The helical site on this DUF4296 domain-containing protein from Hymenobacter poses a mixed chemical problem: nonpolar side chains lie among acidic and basic ones, so a binder has to contend with both in a small space. All structures and outcomes described here were computed, and none was measured.

Target sequence: MPPQKLLSKPDFARLLIELHLMESRVDAARLSRDSSVALFEQVKDSLLRSHQTTDSAFQQTYRYYSIHGKDLQEVYDVVIDSLNLRGVRLQGKSPKPAAPRSAPEHLL

Starting nanobody, numbered sequentially along its chain: EVQLVESGGGLVKPGGSLRLSCAASGFTISDRRLFWFRQAPGKEREFVSAILSPWYTEYADSVKGRFTISRDNAKNSLYLQMNSLRAEDTAVYYCVTKEVKDGQKTYMWGQGTLVTVSS

Modelled complex:
Amino acid sequence: MPPQKLLSKPDFARLLIELHLMESRVDAARLSRDSSVALFEQVKDSLLRSHQTTDSAFQQTYRYYSIHGKDLQEVYDVVIDSLNLRGVRLQGKSPKPAAPRSAPEHLL
Amino acid sequence: EVQLVESGGGLVKPGGSLRLSCAASGFTISDRRLFWFRQAPGKEREFVSAILSPWYTEYADSVKGRFTISRDNAKNSLYLQMNSLRAEDTAVYYCVTKEVKDGQKTYMWGQGTLVTVSS
């Protein structure tokens, strides 16, 4: 049995970002609740394997950062910013961030 | 006055390298969320890379492994090292930071620097 290993903050953040993106995609498929749960669990298992981790290691990492509270908040601040950025890139209906006009104005 | 000024753009052949710089003035870049975006003619702005915290950087899939974002707090500057450049990397590159003022979140953009990758 291999030793359990906690995920680093960067690896944990990346995994959380991908899990939340997958959850959003499963929700958008408009399946029944039972089908959605089953699909997400399969996608979650596949995603954990591709990150060379297990559900046990993931849950232990989550609990570890929860108990050491400051680290979980720090990780989720990064996750939220990444999801917002990806949402701007992935969804044409999301309001675009208001960009200053100065960059196009350099063409004047 | 607060500004972001990009430099280092130019004409380069495919496979070449360029290093973009972004000098910040009027504020300190430490602890800021820092971004590179790009926009090719006739296309929408596209995310390239970000520093979201001292321990987390992110890259668009199209540039991962070829581009490296970095910063130098002493010079108050953000950098983008671009290697193995391709024609599809041709764009105006923008340095961007997230600003929170009076509880509102806005983005401050530089003027852009043109990168042209052509034979």

In the starting model, the nanobody's CDR2 lay across two helical stretches of the target. Binder R33 in CDR1 and K98 in CDR3 both paired with target D81, while framework residues F35, F37 and F47 gathered around target L85.

The first candidate carried W55→F in CDR2. The tryptophan had rested against target K9, P10, A13, E74, V75 and V78 and hydrogen-bonded to E74. The calculation strongly disfavored the substitution and gave no reliable binding pose. Phenylalanine is aromatic too, but its smaller ring probably could not span the same surface.

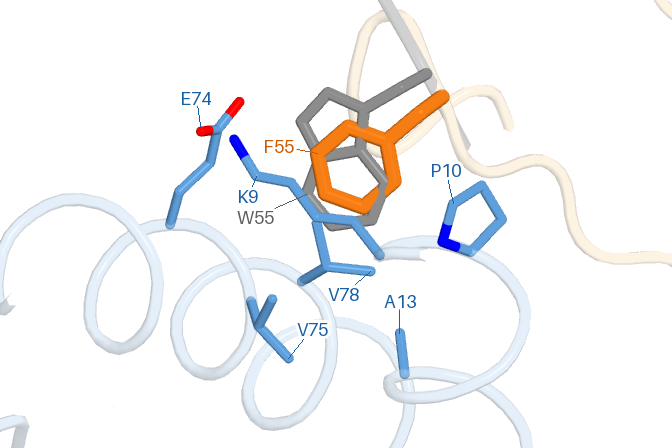
Binder W55→F, with the old side chain in gray, the new one in orange, and target K9, P10, A13, E74, V75 and V78 in blue. Each close-up shows one of several predicted models, with close polar atoms joined by dashes; a bond that most other predictions lack is treated as absent in the text.

W55→E put an acid in place of the same indole, between target P10 and V78. It was expected to reduce affinity sharply. The nanobody could not be placed with confidence, so the reason is an inference: glutamate offers little nonpolar surface and might repel target E74.

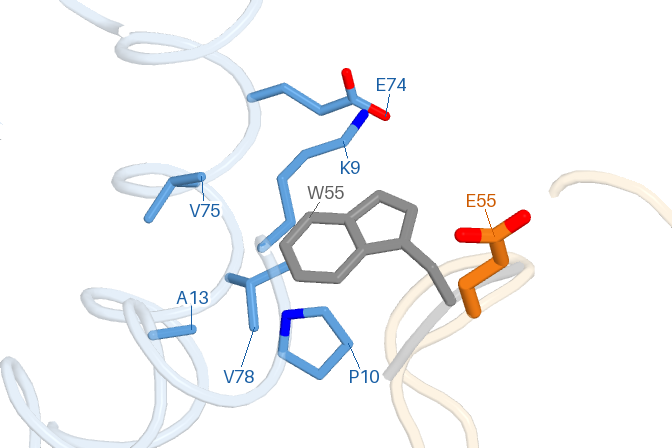
W55→E laid onto the earlier design's pose, near target P10, E74 and V78.

With W55→I, a branched aliphatic group replaced the ring that had covered target P10, V75 and V78. The modelled interface deteriorated severely, leaving no dependable pose. Hydrophobicity alone was apparently insufficient without the indole's breadth and flatness.

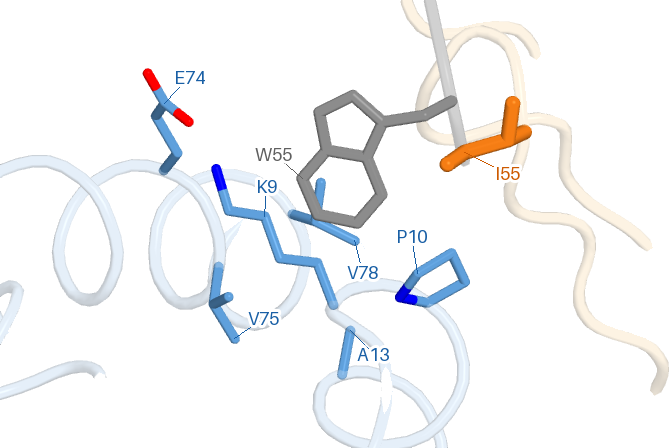
W55→I beside target P10, A13, V75 and V78.

W55→K introduced a positive charge where the tryptophan had touched target E74 and K9. Predicted affinity fell steeply, and the binding geometry was again uncertain. Any attraction to E74 presumably failed to make up for the missing ring.

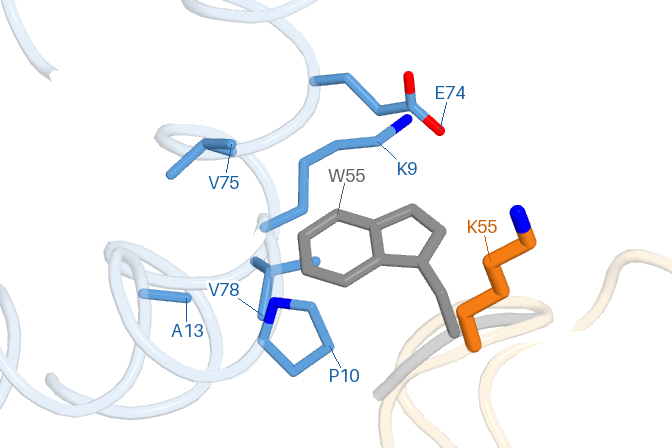
W55→K superimposed on the earlier design's pose, with target K9, E74 and V75.

The next candidate, Y56→E, altered the neighboring CDR2 residue, whose ring lay against target P10, A13, R14, I17 and V78. It was heavily disfavored by the calculation, and the starting design remained the current lead. No convincing pose emerged. Although R14 offered an opposite charge, the rest of this patch is nonpolar and probably a costly place for a carboxylate.

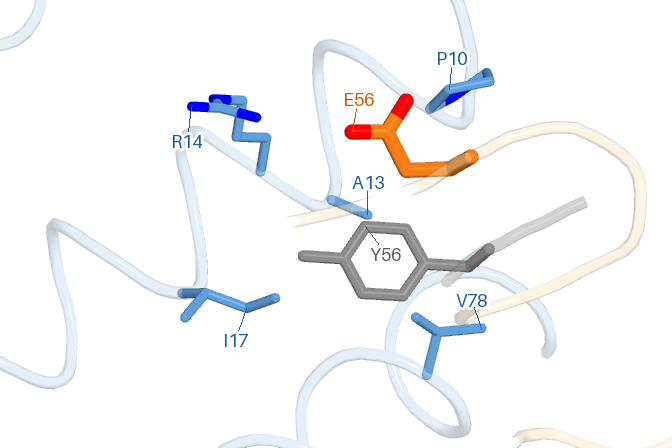
Y56→E among target P10, A13, R14, I17 and V78.

In CDR3, K98→R exchanged the lysine that formed a salt bridge with target D81. This was expected to enhance affinity, and the candidate became the current lead. Arginine kept the bridge while the nanobody shifted on the target. Its guanidinium can engage both oxygens of a carboxylate, which may have helped, though the contacts alone did not explain the gain.

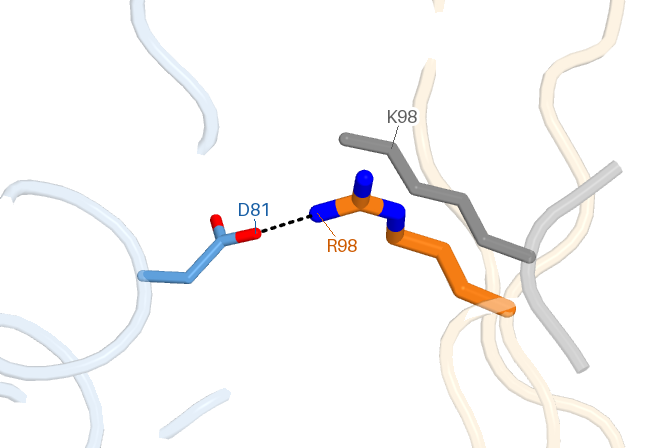
K98→R next to target D81.

On that background, Y56→F removed the hydroxyl from a ring that now touched target P10, A13, I17 and V78. The modelled interface improved, so F56 was carried forward with R98. Phenylalanine retained those neighbors and also reached target R14, as tyrosine had in the starting model. A ring with no hydroxyl to desolvate plausibly settled more easily onto this largely nonpolar patch.

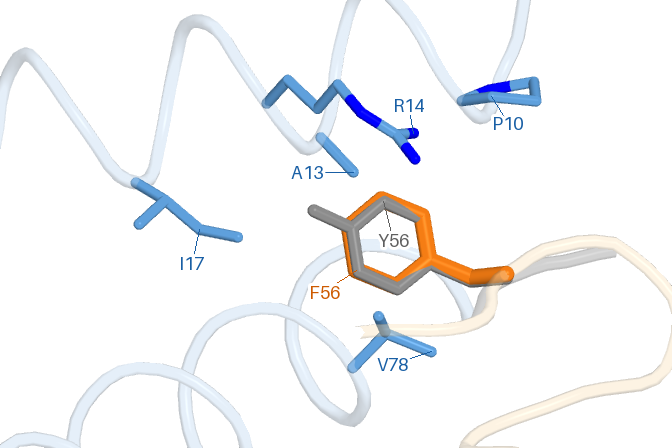
Y56→F with target P10, A13, R14, I17 and V78.

W55→D placed a short acid where the indole still spanned the target from K9, P10 and A13 to E74, V75 and V78. A large loss of affinity was predicted, with no trustworthy pose. Like glutamate, aspartate probably surrendered the packing while bringing negative charge near E74.

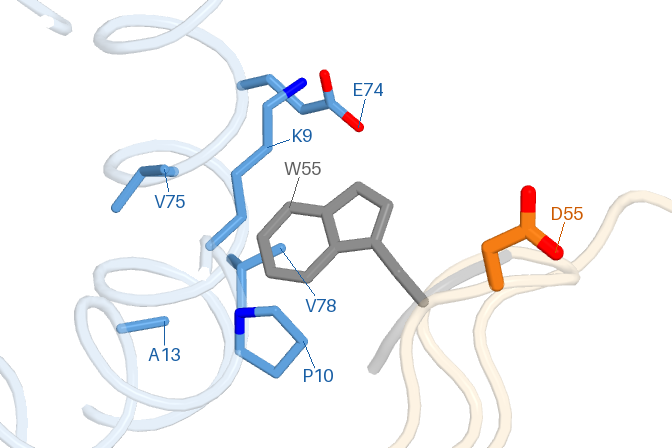
W55→D near target K9, P10, E74 and V78.

In CDR1, R33→K replaced the other residue salt-bridged to target D81. The calculation favored it, and K33 joined F56 and R98 in the current lead. The lysine bridged both D77 and D81 of the target and also packed against D81. These acids lie about a helical turn apart, and a compact ammonium group seemed well suited to serving both.

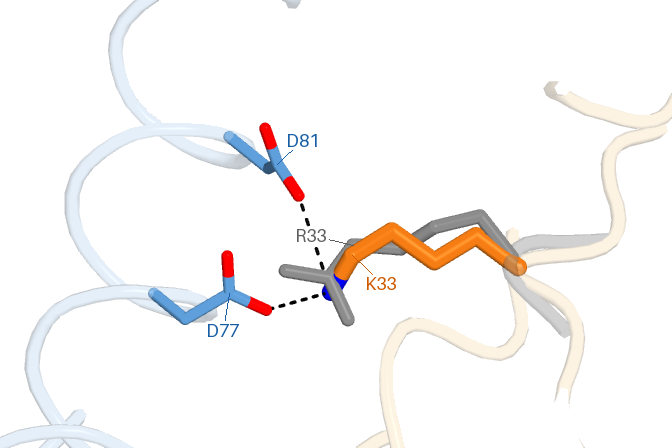
R33→K at target D77 and D81, with the old binder laid onto the new pose.

K33→H then put an imidazole in place of the lysine linking those two acids. Predicted affinity dropped markedly. Histidine touched and hydrogen-bonded to both, but made neither salt bridge. Other contacts rearranged: binder L52 left target D81, for example, while binder F37 picked up target L85. Because histidine is mostly uncharged at neutral pH, the likeliest cause was the loss of positive charge.

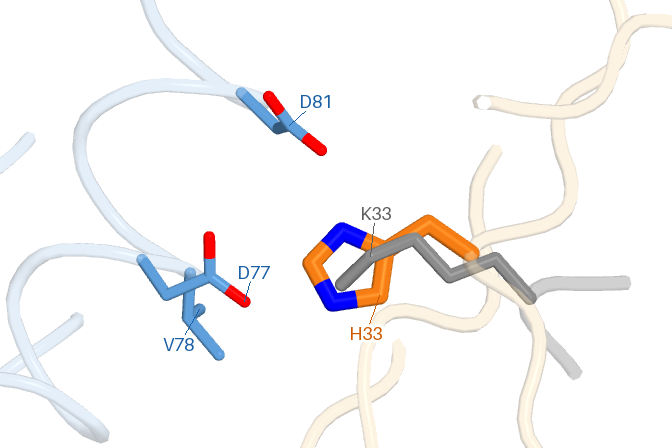
K33→H alongside target D77, V78 and D81.

E58→L changed a CDR2 glutamate that lay against target S82, hydrogen-bonded to it and formed a salt bridge with target R86. Expected affinity was essentially unchanged, and the current lead kept E58. In a shifted pose, leucine leaned on target S82 and L85. The new nonpolar contact may have roughly offset the lost polar ones.

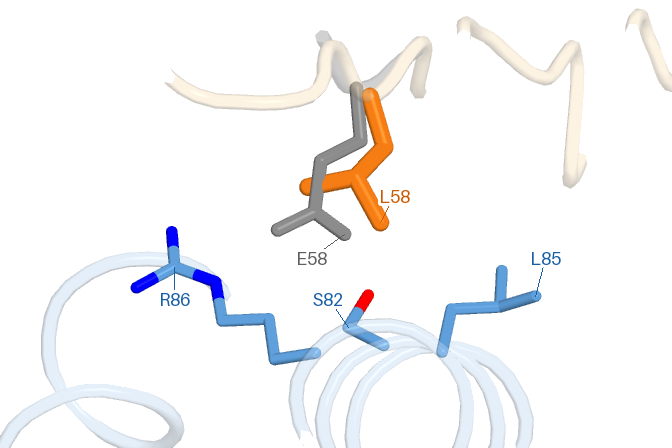
E58→L with target S82, L85 and R86.

F56→M traded the ring covering target P10, A13, R14, I17 and V78 for a flexible chain. The modelled interface deteriorated. The nanobody moved, and methionine reached only R14 and V78, suggesting that a rigid aromatic face covered this patch more effectively.

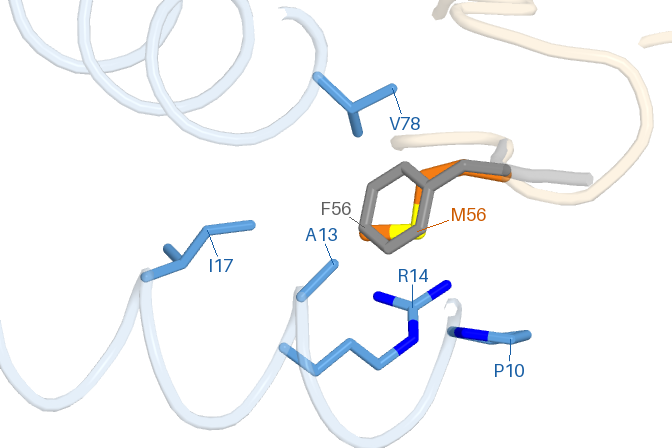
F56→M among target P10, A13, R14, I17 and V78.

With K33→N, a short neutral amide replaced the lysine paired with target D77 and D81. The calculation disfavored this by a wide margin. Asparagine made only a hydrogen bond to D81, and the pose changed, bringing binder F37 and Y107 onto target L85 and moving binder F47 from there to target R86. As with histidine, hydrogen bonding appeared to be a poor replacement for charge pairing.

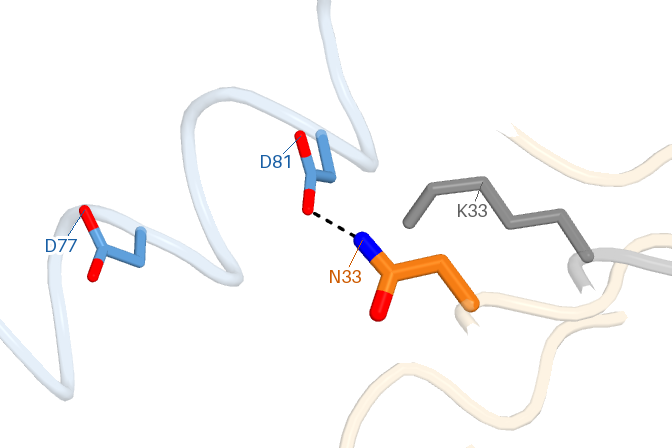
K33→N beside target D77 and D81.

W55→F was next made in the current lead, where the tryptophan contacted target K9, P10, A13, E74, V75 and V78 without its earlier hydrogen bond. The substitution was expected to reduce affinity, though less drastically than in the starting design. This time phenylalanine could be placed, and it kept all those neighbors except A13. Tryptophan's advantage here therefore seemed to come from its size rather than from hydrogen bonding.

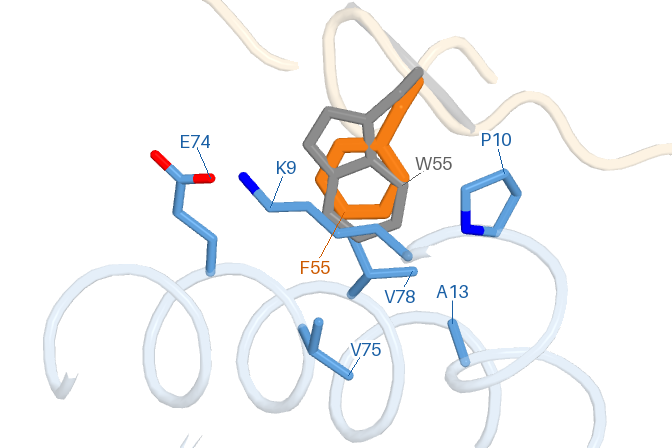
W55→F with target K9, P10, A13, E74, V75 and V78.

S53→G removed a CDR2 side chain that only grazed target V78. The calculation disfavored it. Glycine made no persistent contact with the target, but so small a loss hardly explained the result. Added backbone flexibility may have loosened the loop carrying binder W55 and F56.

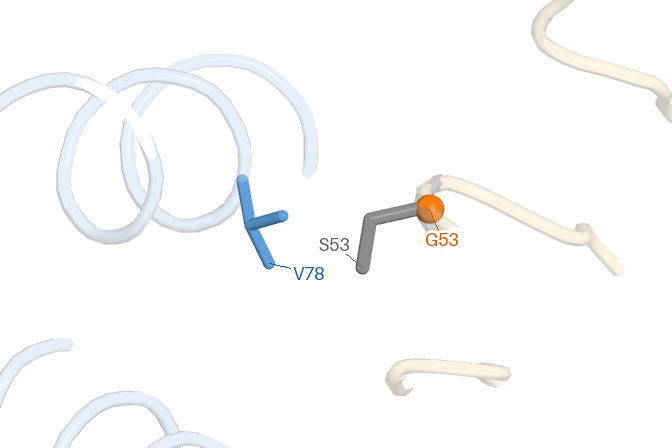
S53→G near target V78.

K33→D reversed the charge of the residue bridging target D77 and D81. The modelled interface deteriorated greatly. Both salt bridges disappeared, the pose shifted, and the new carboxylate sat close to D81, where repulsion probably added to the cost.

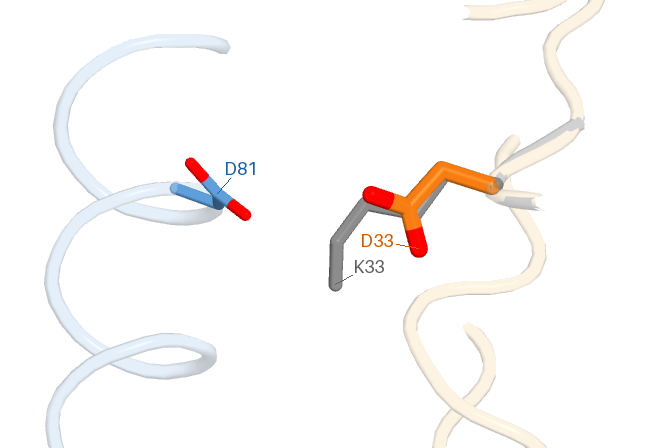
K33→D at target D81, with the old binder superimposed on the new pose.

The best design overall combined R33→K, Y56→F and K98→R. The calculation favored it far above the starting nanobody, and its interface was predicted with confidence.

Final sequence: EVQLVESGGGLVKPGGSLRLSCAASGFTISDRKLFWFRQAPGKEREFVSAILSPWFTEYADSVKGRFTISRDNAKNSLYLQMNSLRAEDTAVYYCVTREVKDGQKTYMWGQGTLVTVSS

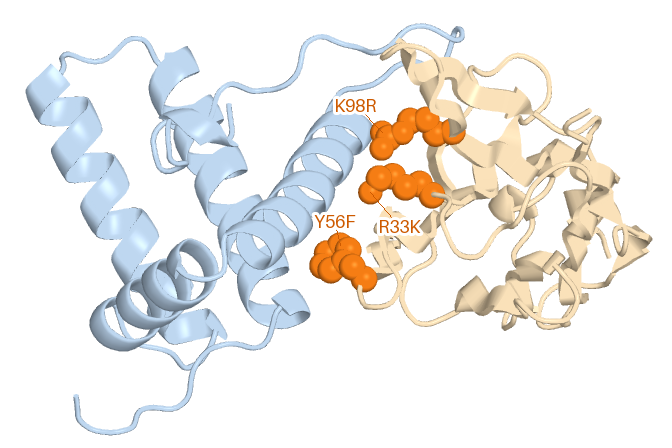
The whole final complex, with the target in pale blue, the binder in pale orange, and binder side chains K33, F56 and R98 as orange spheres.

Taken together, the predictions favored a binder with two aromatic rings on the target's nonpolar patch and positive charges at its neighboring acids. Binder position 55 called for tryptophan, spanning target P10, A13, V75 and V78, and position 56 did best with phenylalanine, extending to target R14 and I17. The preferred cation depended on location: lysine at binder position 33 to reach both target D77 and D81, and arginine at 98 to pair with D81.

Around this core, binder F35, F47 and L52 covered target L85, and the backbone of binder T57 hydrogen-bonded to target R14. Binder position 58 accepted either glutamate or leucine. The predictions argued against smaller or charged residues at 55, an acid or a flexible chain at 56, neutral or acidic residues at 33, and glycine at 53.